# Mutations in a nanobody designed against a HicA-like toxin

The target was the HicA-like toxin of a HicAB toxin-antitoxin system from Chromatiaceae.

Target sequence: MMVSTNPDVRALVRWALKQYPWLCLEPGSKHWRLRSERSQDFTPIPVSPSEFKVVKQLRAQIRRLAQQGRGLIDSKRR

Starting nanobody, numbered sequentially along the chain: QVQLVESGGGLVQAGGSLRLSCAASGFSLGYSNMHWYRQAPGKEREWVAAINWRIGITHYADSVKGRFTISRDNAKNTVYLQMNSLKPEDTAVYYCNVALPNPSGRAEQYWGQGTQVTVSA

Co-folded model of the target and the binder:
């Protein structure tokens, strides 16, 4: 799966999908996005980041995204 | 129109096995996760397992690790839950679930009708 030309970004995305069963990938208009099934938020995935600190910033964004909400979204619908 | 249809539930003795199926139609699965949940009488619905459709990464609740296996058949748009070493506490209605983006970009949940699993002592 190639969502970025940067191998560190690809590894981080795969790690995130392994860690959080409520995260998924979806296509956006210009970028792939990591979306949380627990919230209405997502984070776009940079295709070709030019700075090394972008990977660190993305990791923080993913952790915030994954920790939003209370777990199961469906509890409001029952 | 999104449809999820569970099957394979039934009555089984403790220590036995069952395989549940969830047939999906009416949507593109892509990189979405398909989930199994269960709900026992008098309890809140509890997450059991998930599989990422395209990537195949699997996840399990601690209470079922080592006993349950989630898998998929891409050609049939079907997700399976193989349940081994069943215990009376696994008794529940089992539901499959997917969350899909709607046109506004928000996640919308879809559920099947559920299939009853009863494990007798």
């Amino acid at each position: 799966m190639m969502v970025s030309t940067n191998p560190d970004v690809r590894a981080l995305v795969r790690w995130a999908l392994k860690q959080y069963p409520w995260l998924c990938l979806e296509p956006g208009s210009k970028h792939w996005r990591l979306r949380s099934e627990r919230s209405q938020d997502f984070t776009p995935i940079p295709v070709s980041p030019s700075e090394f600190k972008v990977v660190k910033q993305l990791r923080a964004q993913i952790r915030r995204l994954a920790q939003q909400g209370r777990g199961l979204i469906d509890s409001k619908r029952r | 129109q999104v449809q999820l249809v569970e099957s394979g539930g039934g009555l089984v003795q403790a220590g036995g096995s069952l395989r549940l199926s969830c047939a999906a139609s009416g949507f593109s699965l892509g990189y979405s996760n398909m989930h199994w949940y269960r709900q026992a009488p008098g309890k809140e619905r509890e997450w059991v397992a998930a599989i990422n459709w395209r990537i195949g990464i699997t996840h399990y609740a601690d209470s079922v690790k080592g006993r349950f296996t989630i898998s998929r058949d891409n050609a049939k748009n079907t997700v399976y839950l193989q349940m081994n070493s069943l215990k009376p506490e696994d008794t529940a209605v089992y539901y499959c679930n997917v969350a899909l983006p709607n046109p506004s970009g928000r996640a919308e949940q879809y559920w099947g009708q559920g299939t009853q699993v009863t494990v007798s002592a």

All structures and binding effects below are model predictions, and experiments might show otherwise.

## 1. Position 100 in CDR3

The first mutant, L to W at position 100 of the binder, performed about as well in silico as the starting design, which remained the incumbent. Although the pose differed, neither side chain made lasting contact with the target, so the indole apparently added nothing.

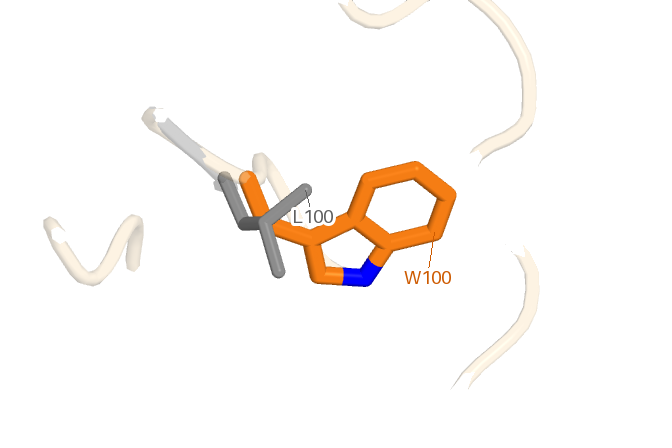
L to W at position 100, with the old binder laid onto the new pose (old side chain gray, new orange; target residues, blue elsewhere, are too distant to be drawn). In every panel, a dashed line is a polar contact in that particular model; the description keeps to bonds found in a majority of the models.

## 2. Position 109 in CDR3

Changing Q to N at position 109 was computed to be favorable, and this mutant became the incumbent. Glutamine had only grazed target E37, whereas the shorter asparagine packed against target L72. Binder H35 also gained target I73, while binder I55 lost target M1. Closer packing on the hydrophobic L72 and I73 may explain the gain.

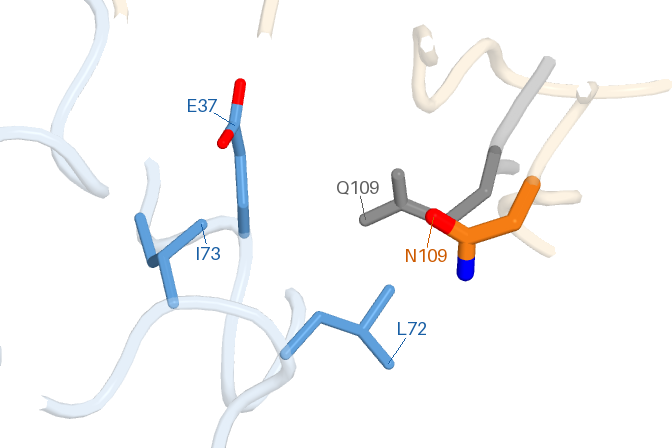
Q to N at position 109, with target E37, L72 and I73.

## 3. Position 31 in CDR1

A mutant with Y to R at position 31 was far less likely to bind, by the model, and was discarded. The tyrosine had rested against target E26, P27 and W32. With arginine, no reliable pose emerged, suggesting that a flexible, charged chain could not replace the ring.

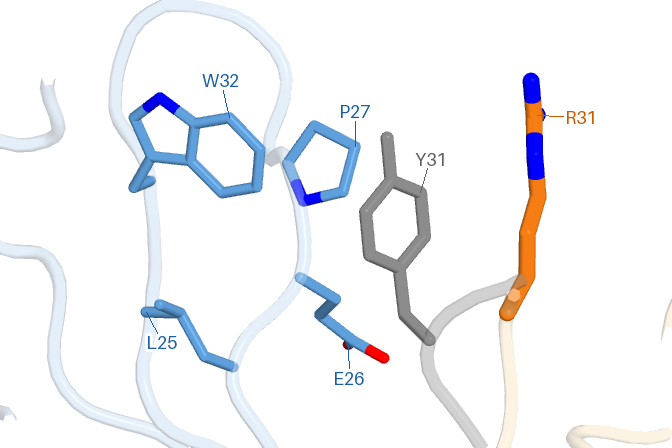
Y to R at position 31, laid onto the incumbent's pose, with target L25, E26, P27 and W32.

## 4. Position 31 in CDR1

Y to K at position 31 was computed to be strongly unfavorable, leaving the incumbent in place. Again the model could not place the binder with confidence. Lysine might have paired with target E26, but it lacks a flat face to lay against P27 and W32.

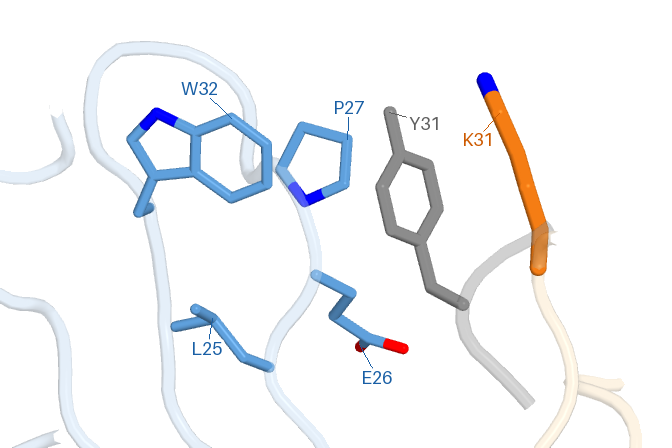
Y to K at position 31, laid onto the incumbent's pose, with target L25, E26, P27 and W32.

## 5. Position 101 in CDR3

With P to R at position 101, the mutant outperformed the incumbent in silico and replaced it. Proline had made no stable contact. Arginine packed on target R35 and hydrogen-bonded to Q40 and the backbone of S36 and S39. These bonds presumably outweighed both the like charge of R35 and the packing that binder H35, Y37 and W47 lost around target L72 and I73.

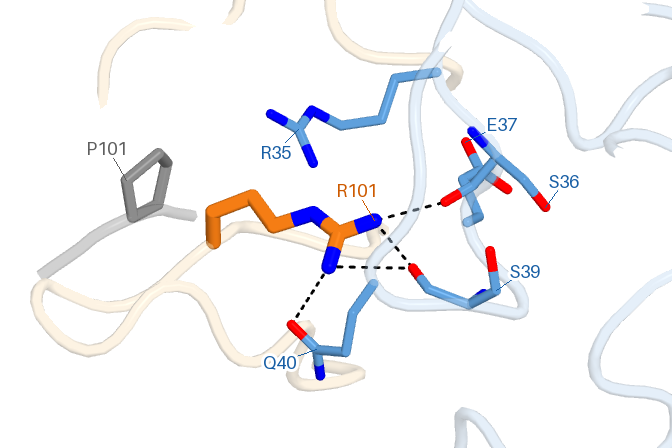
P to R at position 101, with target R35, S36, E37, S39 and Q40.

## 6. Position 31 in CDR1

Y to I at position 31 was expected to reduce affinity and was not kept. Tyrosine had covered target L25, E26, P27 and W32, but isoleucine merely brushed C24, L25 and P27. The pose shifted, adding contacts from binder N33 to target E37 and binder R54 to target W32. Hydrophobicity alone seemed insufficient without the ring's breadth.

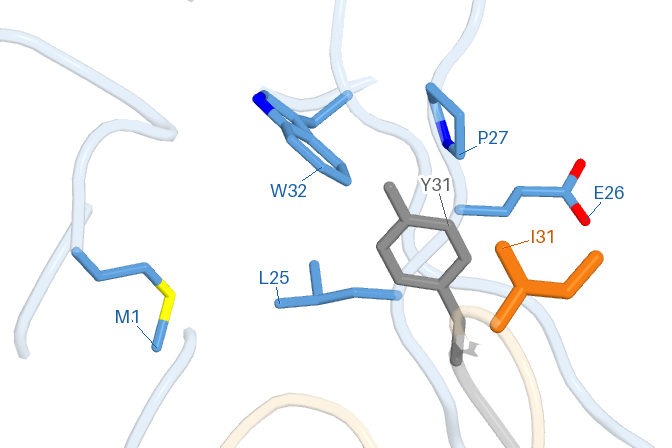
Y to I at position 31, with target M1, L25, E26, P27 and W32.

## 7. Position 99 in CDR3

The mutation A to V at position 99 was expected to enhance affinity and was carried forward. Both residues packed on target E37, while a neighboring contact with that glutamate passed from binder N33 to H35. Valine may have filled the space more snugly, though the contacts alone do not settle this.

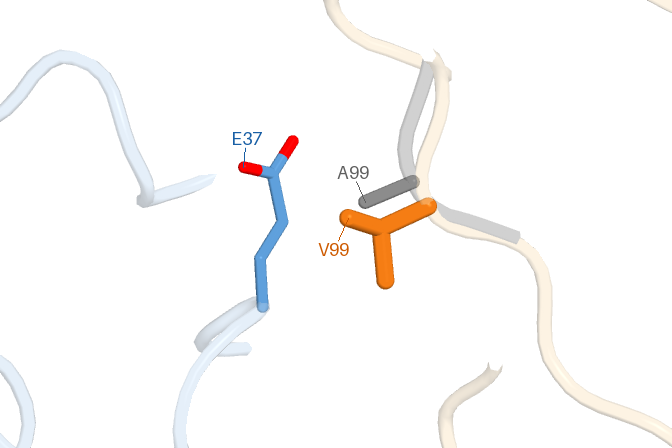
A to V at position 99, with target E37.

## 8. Position 108 in CDR3

E to R at position 108 was computed to be neutral, so the incumbent stood. Glutamate had no persistent partner, and arginine only skimmed target R78. Charge probably mattered little at a position so loosely engaged in this pose.

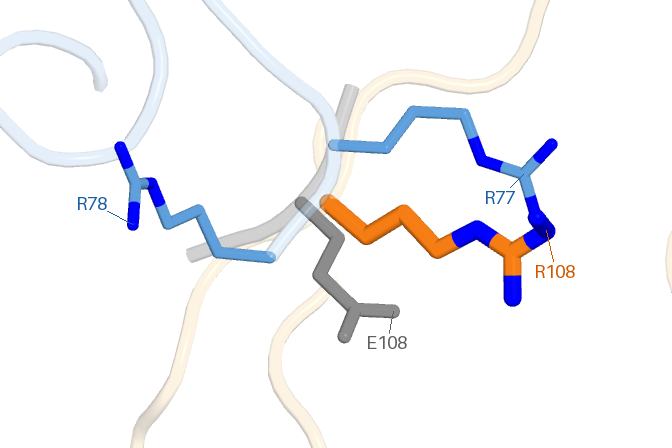
E to R at position 108, with target R77 and R78.

## 9. Position 33 in CDR1

The mutant carrying N to F at position 33 underperformed severely in silico and was dropped. Asparagine had hydrogen-bonded to target E37 and the backbone of P21 and L23. Phenylalanine, which yielded no dependable pose, cannot form these side-chain bonds and was probably too bulky for the site.

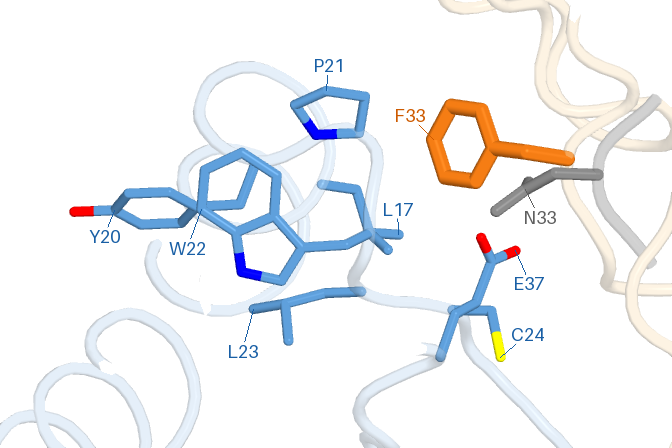
N to F at position 33, with target L17, Y20, P21, W22, L23, C24 and E37.

## 10. Position 31 in CDR1

Tested on the updated incumbent, Y to R at position 31 was again expected to reduce affinity sharply and was rejected. Tyrosine had spanned target M1, L25, E26, P27 and W32, and arginine held none of them. In the shifted pose, binder Y37 hydrogen-bonded to target R38, but binder I57 lost target L17. The intervening mutations had evidently not made the ring dispensable.

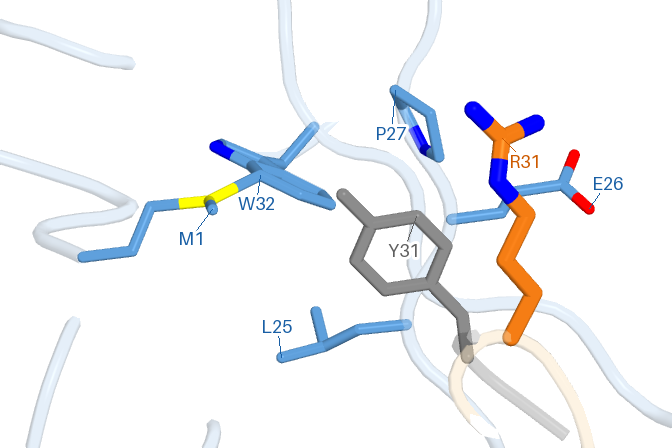
Y to R at position 31, with target M1, L25, E26, P27 and W32.

## 11. Position 57 in CDR2

I to Y at position 57 made the binder less likely to bind, by the model, and isoleucine stayed. Tyrosine preserved the packing on the target's helical L17 and K18 and also reached R14. Framework W111 gained target I73, but binder H35 lost its packing on target E37. The larger side chain may have disturbed the fit elsewhere.

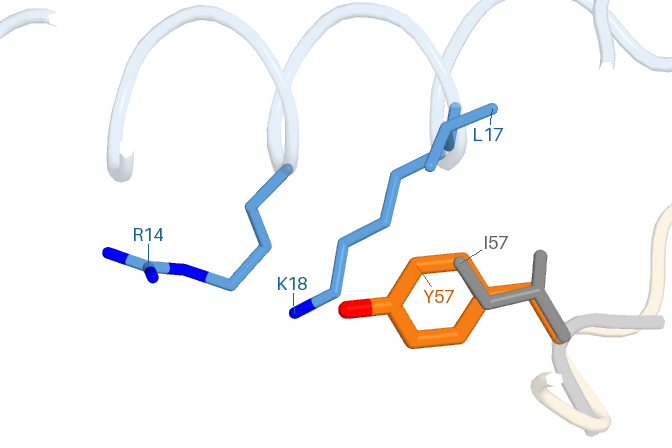
I to Y at position 57, with target R14, L17 and K18.

## 12. Position 31 in CDR1

Affinity was expected to fall steeply with Y to D at position 31, which was set aside. Of the tyrosine's partners, aspartate retained only target E26, placing like charges together. Packing on target E37 also passed from binder H35 to N33. Repulsion likely compounded the loss of the ring.

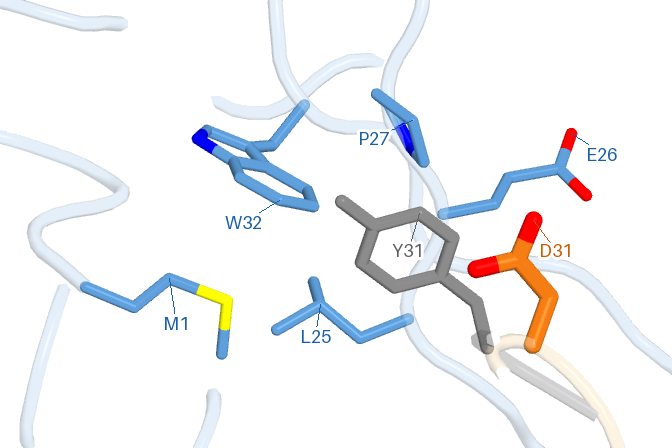
Y to D at position 31, with target M1, L25, E26, P27 and W32.

## 13. Position 57 in CDR2

I to P at position 57 was computed to be highly unfavorable and was not adopted. Proline still packed on target L17 and K18, so local contacts did not explain the result. Its rigid backbone may have distorted CDR2: binder Y31, H35 and R54 lost packing on target E26, E37 and M1, respectively, although binder N33 gained packing on E37.

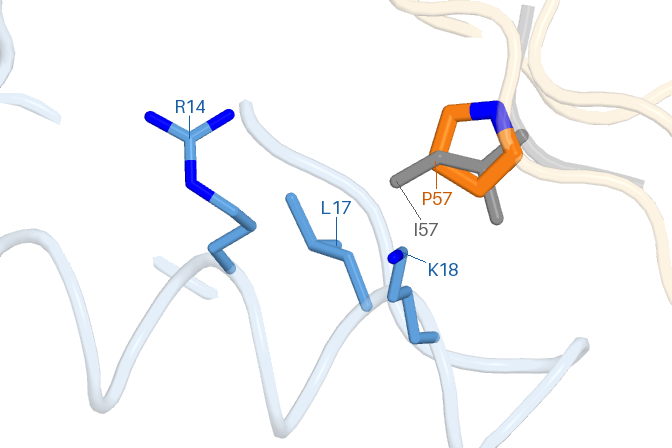
I to P at position 57, with target R14, L17 and K18.

## 14. Position 107 in CDR3

A to L at position 107 produced a new incumbent that was more likely to bind, by the model. Alanine had scarcely reached target E37, whereas leucine packed on target R35, Q40 and I73, and its backbone hydrogen-bonded to Q40. As the pose shifted, binder V99 gained a backbone hydrogen bond to target R35, and binder R101 formed a salt bridge with target E26. The better-seated CDR3 apparently outweighed losses that included binder Y31's packing on E26 and P27.

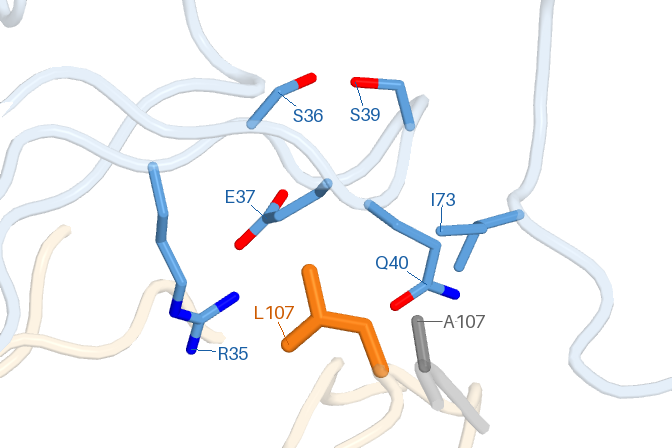
A to L at position 107, with target R35, S36, E37, S39, Q40 and I73.

## 15. Position 108 in CDR3

On this background, E to R at position 108 underperformed in silico, and glutamate was retained. It now packed on target S75, a contact arginine did not keep. Binder V99 lost its bond to target R35, binder R101 approached that like charge, and binder Y31 traded target M1 and L25 for E26 and P27. The once-neutral mutation seemed to become costly after the position joined the interface.

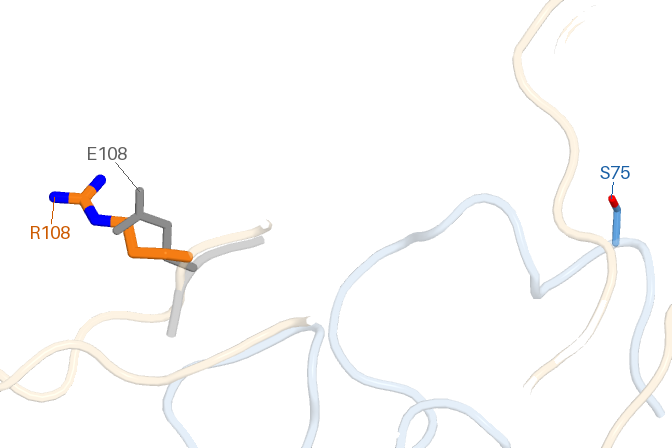
E to R at position 108, with target S75.

## 16. Position 54 in CDR2

R to G at position 54 was expected to leave affinity essentially unchanged, and the incumbent was kept. Neither residue engaged the target consistently, so the long side chain appeared expendable in this pose.

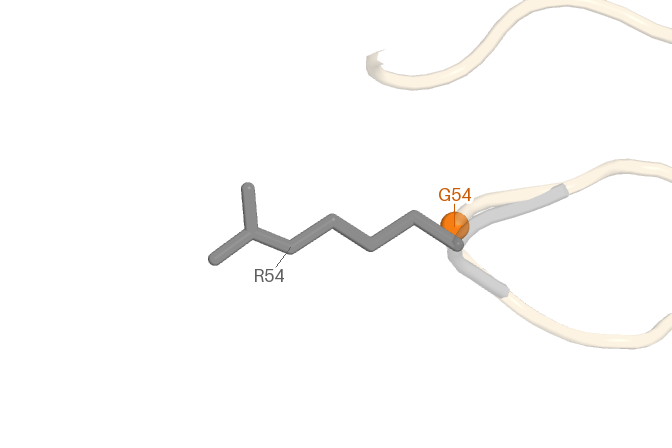
R to G at position 54, with no target residue near enough to be drawn.

## 17. Position 107 in CDR3

The mutant with L to G at position 107 was less likely to bind, by the model, and was discarded. Glycine lost the leucine's contacts with target R35, Q40 and I73. The pose shifted, and binder Y31 regained target E26 and P27, but the V99 hydrogen bond and R101 salt bridge disappeared. This reversal suggested that leucine held CDR3 in place.

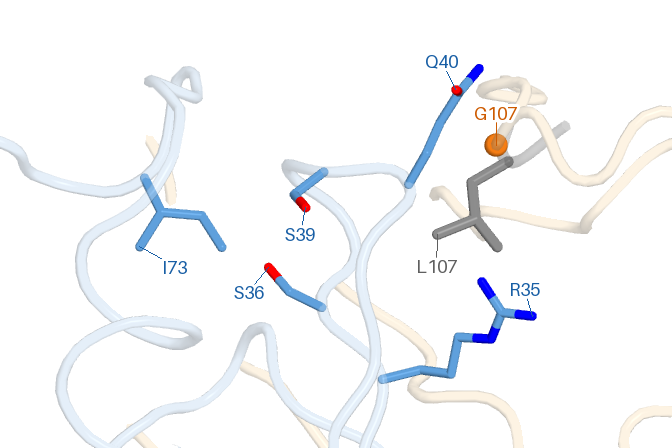
L to G at position 107, with target R35, S36, S39, Q40 and I73.

## 18. Position 32 in CDR1

S to Y at position 32 was computed to be unfavorable, so serine remained. It had lightly touched target C24 and R35, whereas tyrosine packed against R35. Binder R101 now lay close to that same arginine, and the resulting repulsion may have outweighed the added packing.

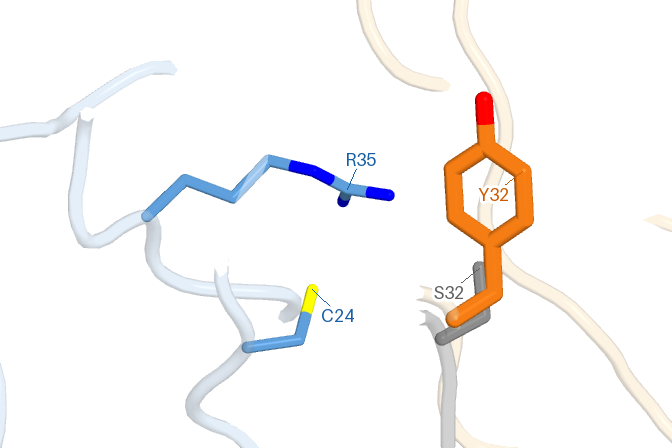
S to Y at position 32, with target C24 and R35.

## 19. Position 31 in CDR1

Y to S at position 31 underperformed the incumbent in silico and was not kept. Tyrosine had packed on target M1, L25 and W32, while serine only grazed C24 and L25. Binder H59 also lost its hydrogen bond to the backbone of target K18. Serine was presumably too small to cover the patch.

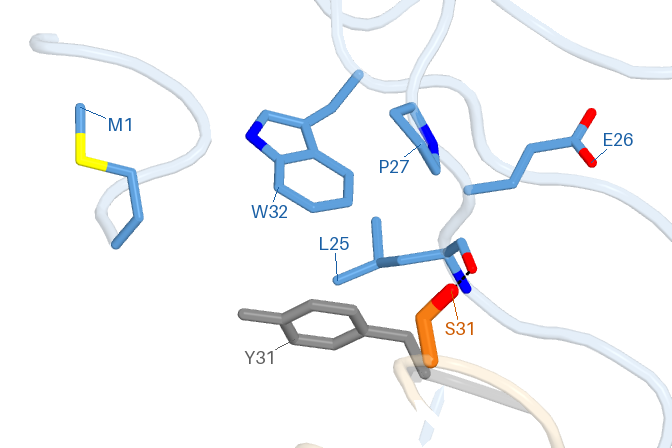
Y to S at position 31, with target M1, L25, E26, P27 and W32.

## The final design and what the predictions favor

The best design combined four CDR3 mutations: A to V at position 99, P to R at 101, A to L at 107 and Q to N at 109. It far outperformed the starting nanobody in silico, with a confidently predicted interface.

Final sequence: QVQLVESGGGLVQAGGSLRLSCAASGFSLGYSNMHWYRQAPGKEREWVAAINWRIGITHYADSVKGRFTISRDNAKNTVYLQMNSLKPEDTAVYYCNVVLRNPSGRLENYWGQGTQVTVSA

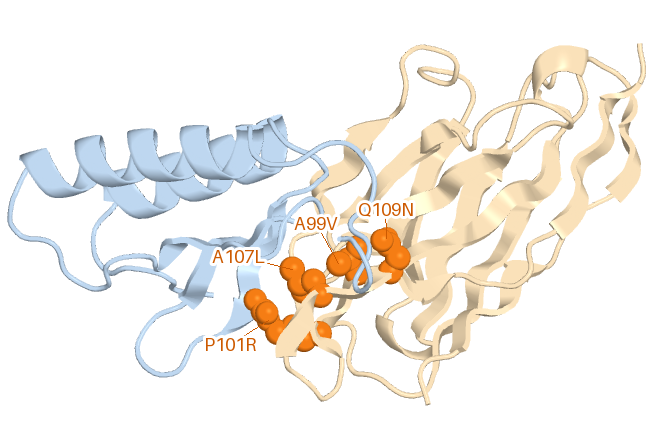
The final complex, with the target pale blue, the binder pale orange and the side chains that differ from the start as orange spheres.

In CDR1, the predictions favored tyrosine at position 31, against target M1, L25 and W32, although no other aromatic was tried. They also favored a small polar side chain at 33: asparagine bonded to the target backbone and, alongside binder H35, to E37. In CDR2, isoleucine at 57 suited the target helix bearing R14, L17 and K18. Binder H59 and W47, never varied, contacted target P21.

In CDR3, the model preferred valine at 99 beside target E37, arginine at 101 within reach of target E26, and leucine at 107 against target R35, Q40 and I73. Glutamate at 108 and asparagine at 109 met the target loop from L72 to S75, with framework Y37 and W111 also packing on L72.

The predictions argued against charged, small or branched aliphatic replacements at 31, bulky rings at 32 and 33, tyrosine or proline at 57, glycine at 107, and arginine at 108 once that position touched the target.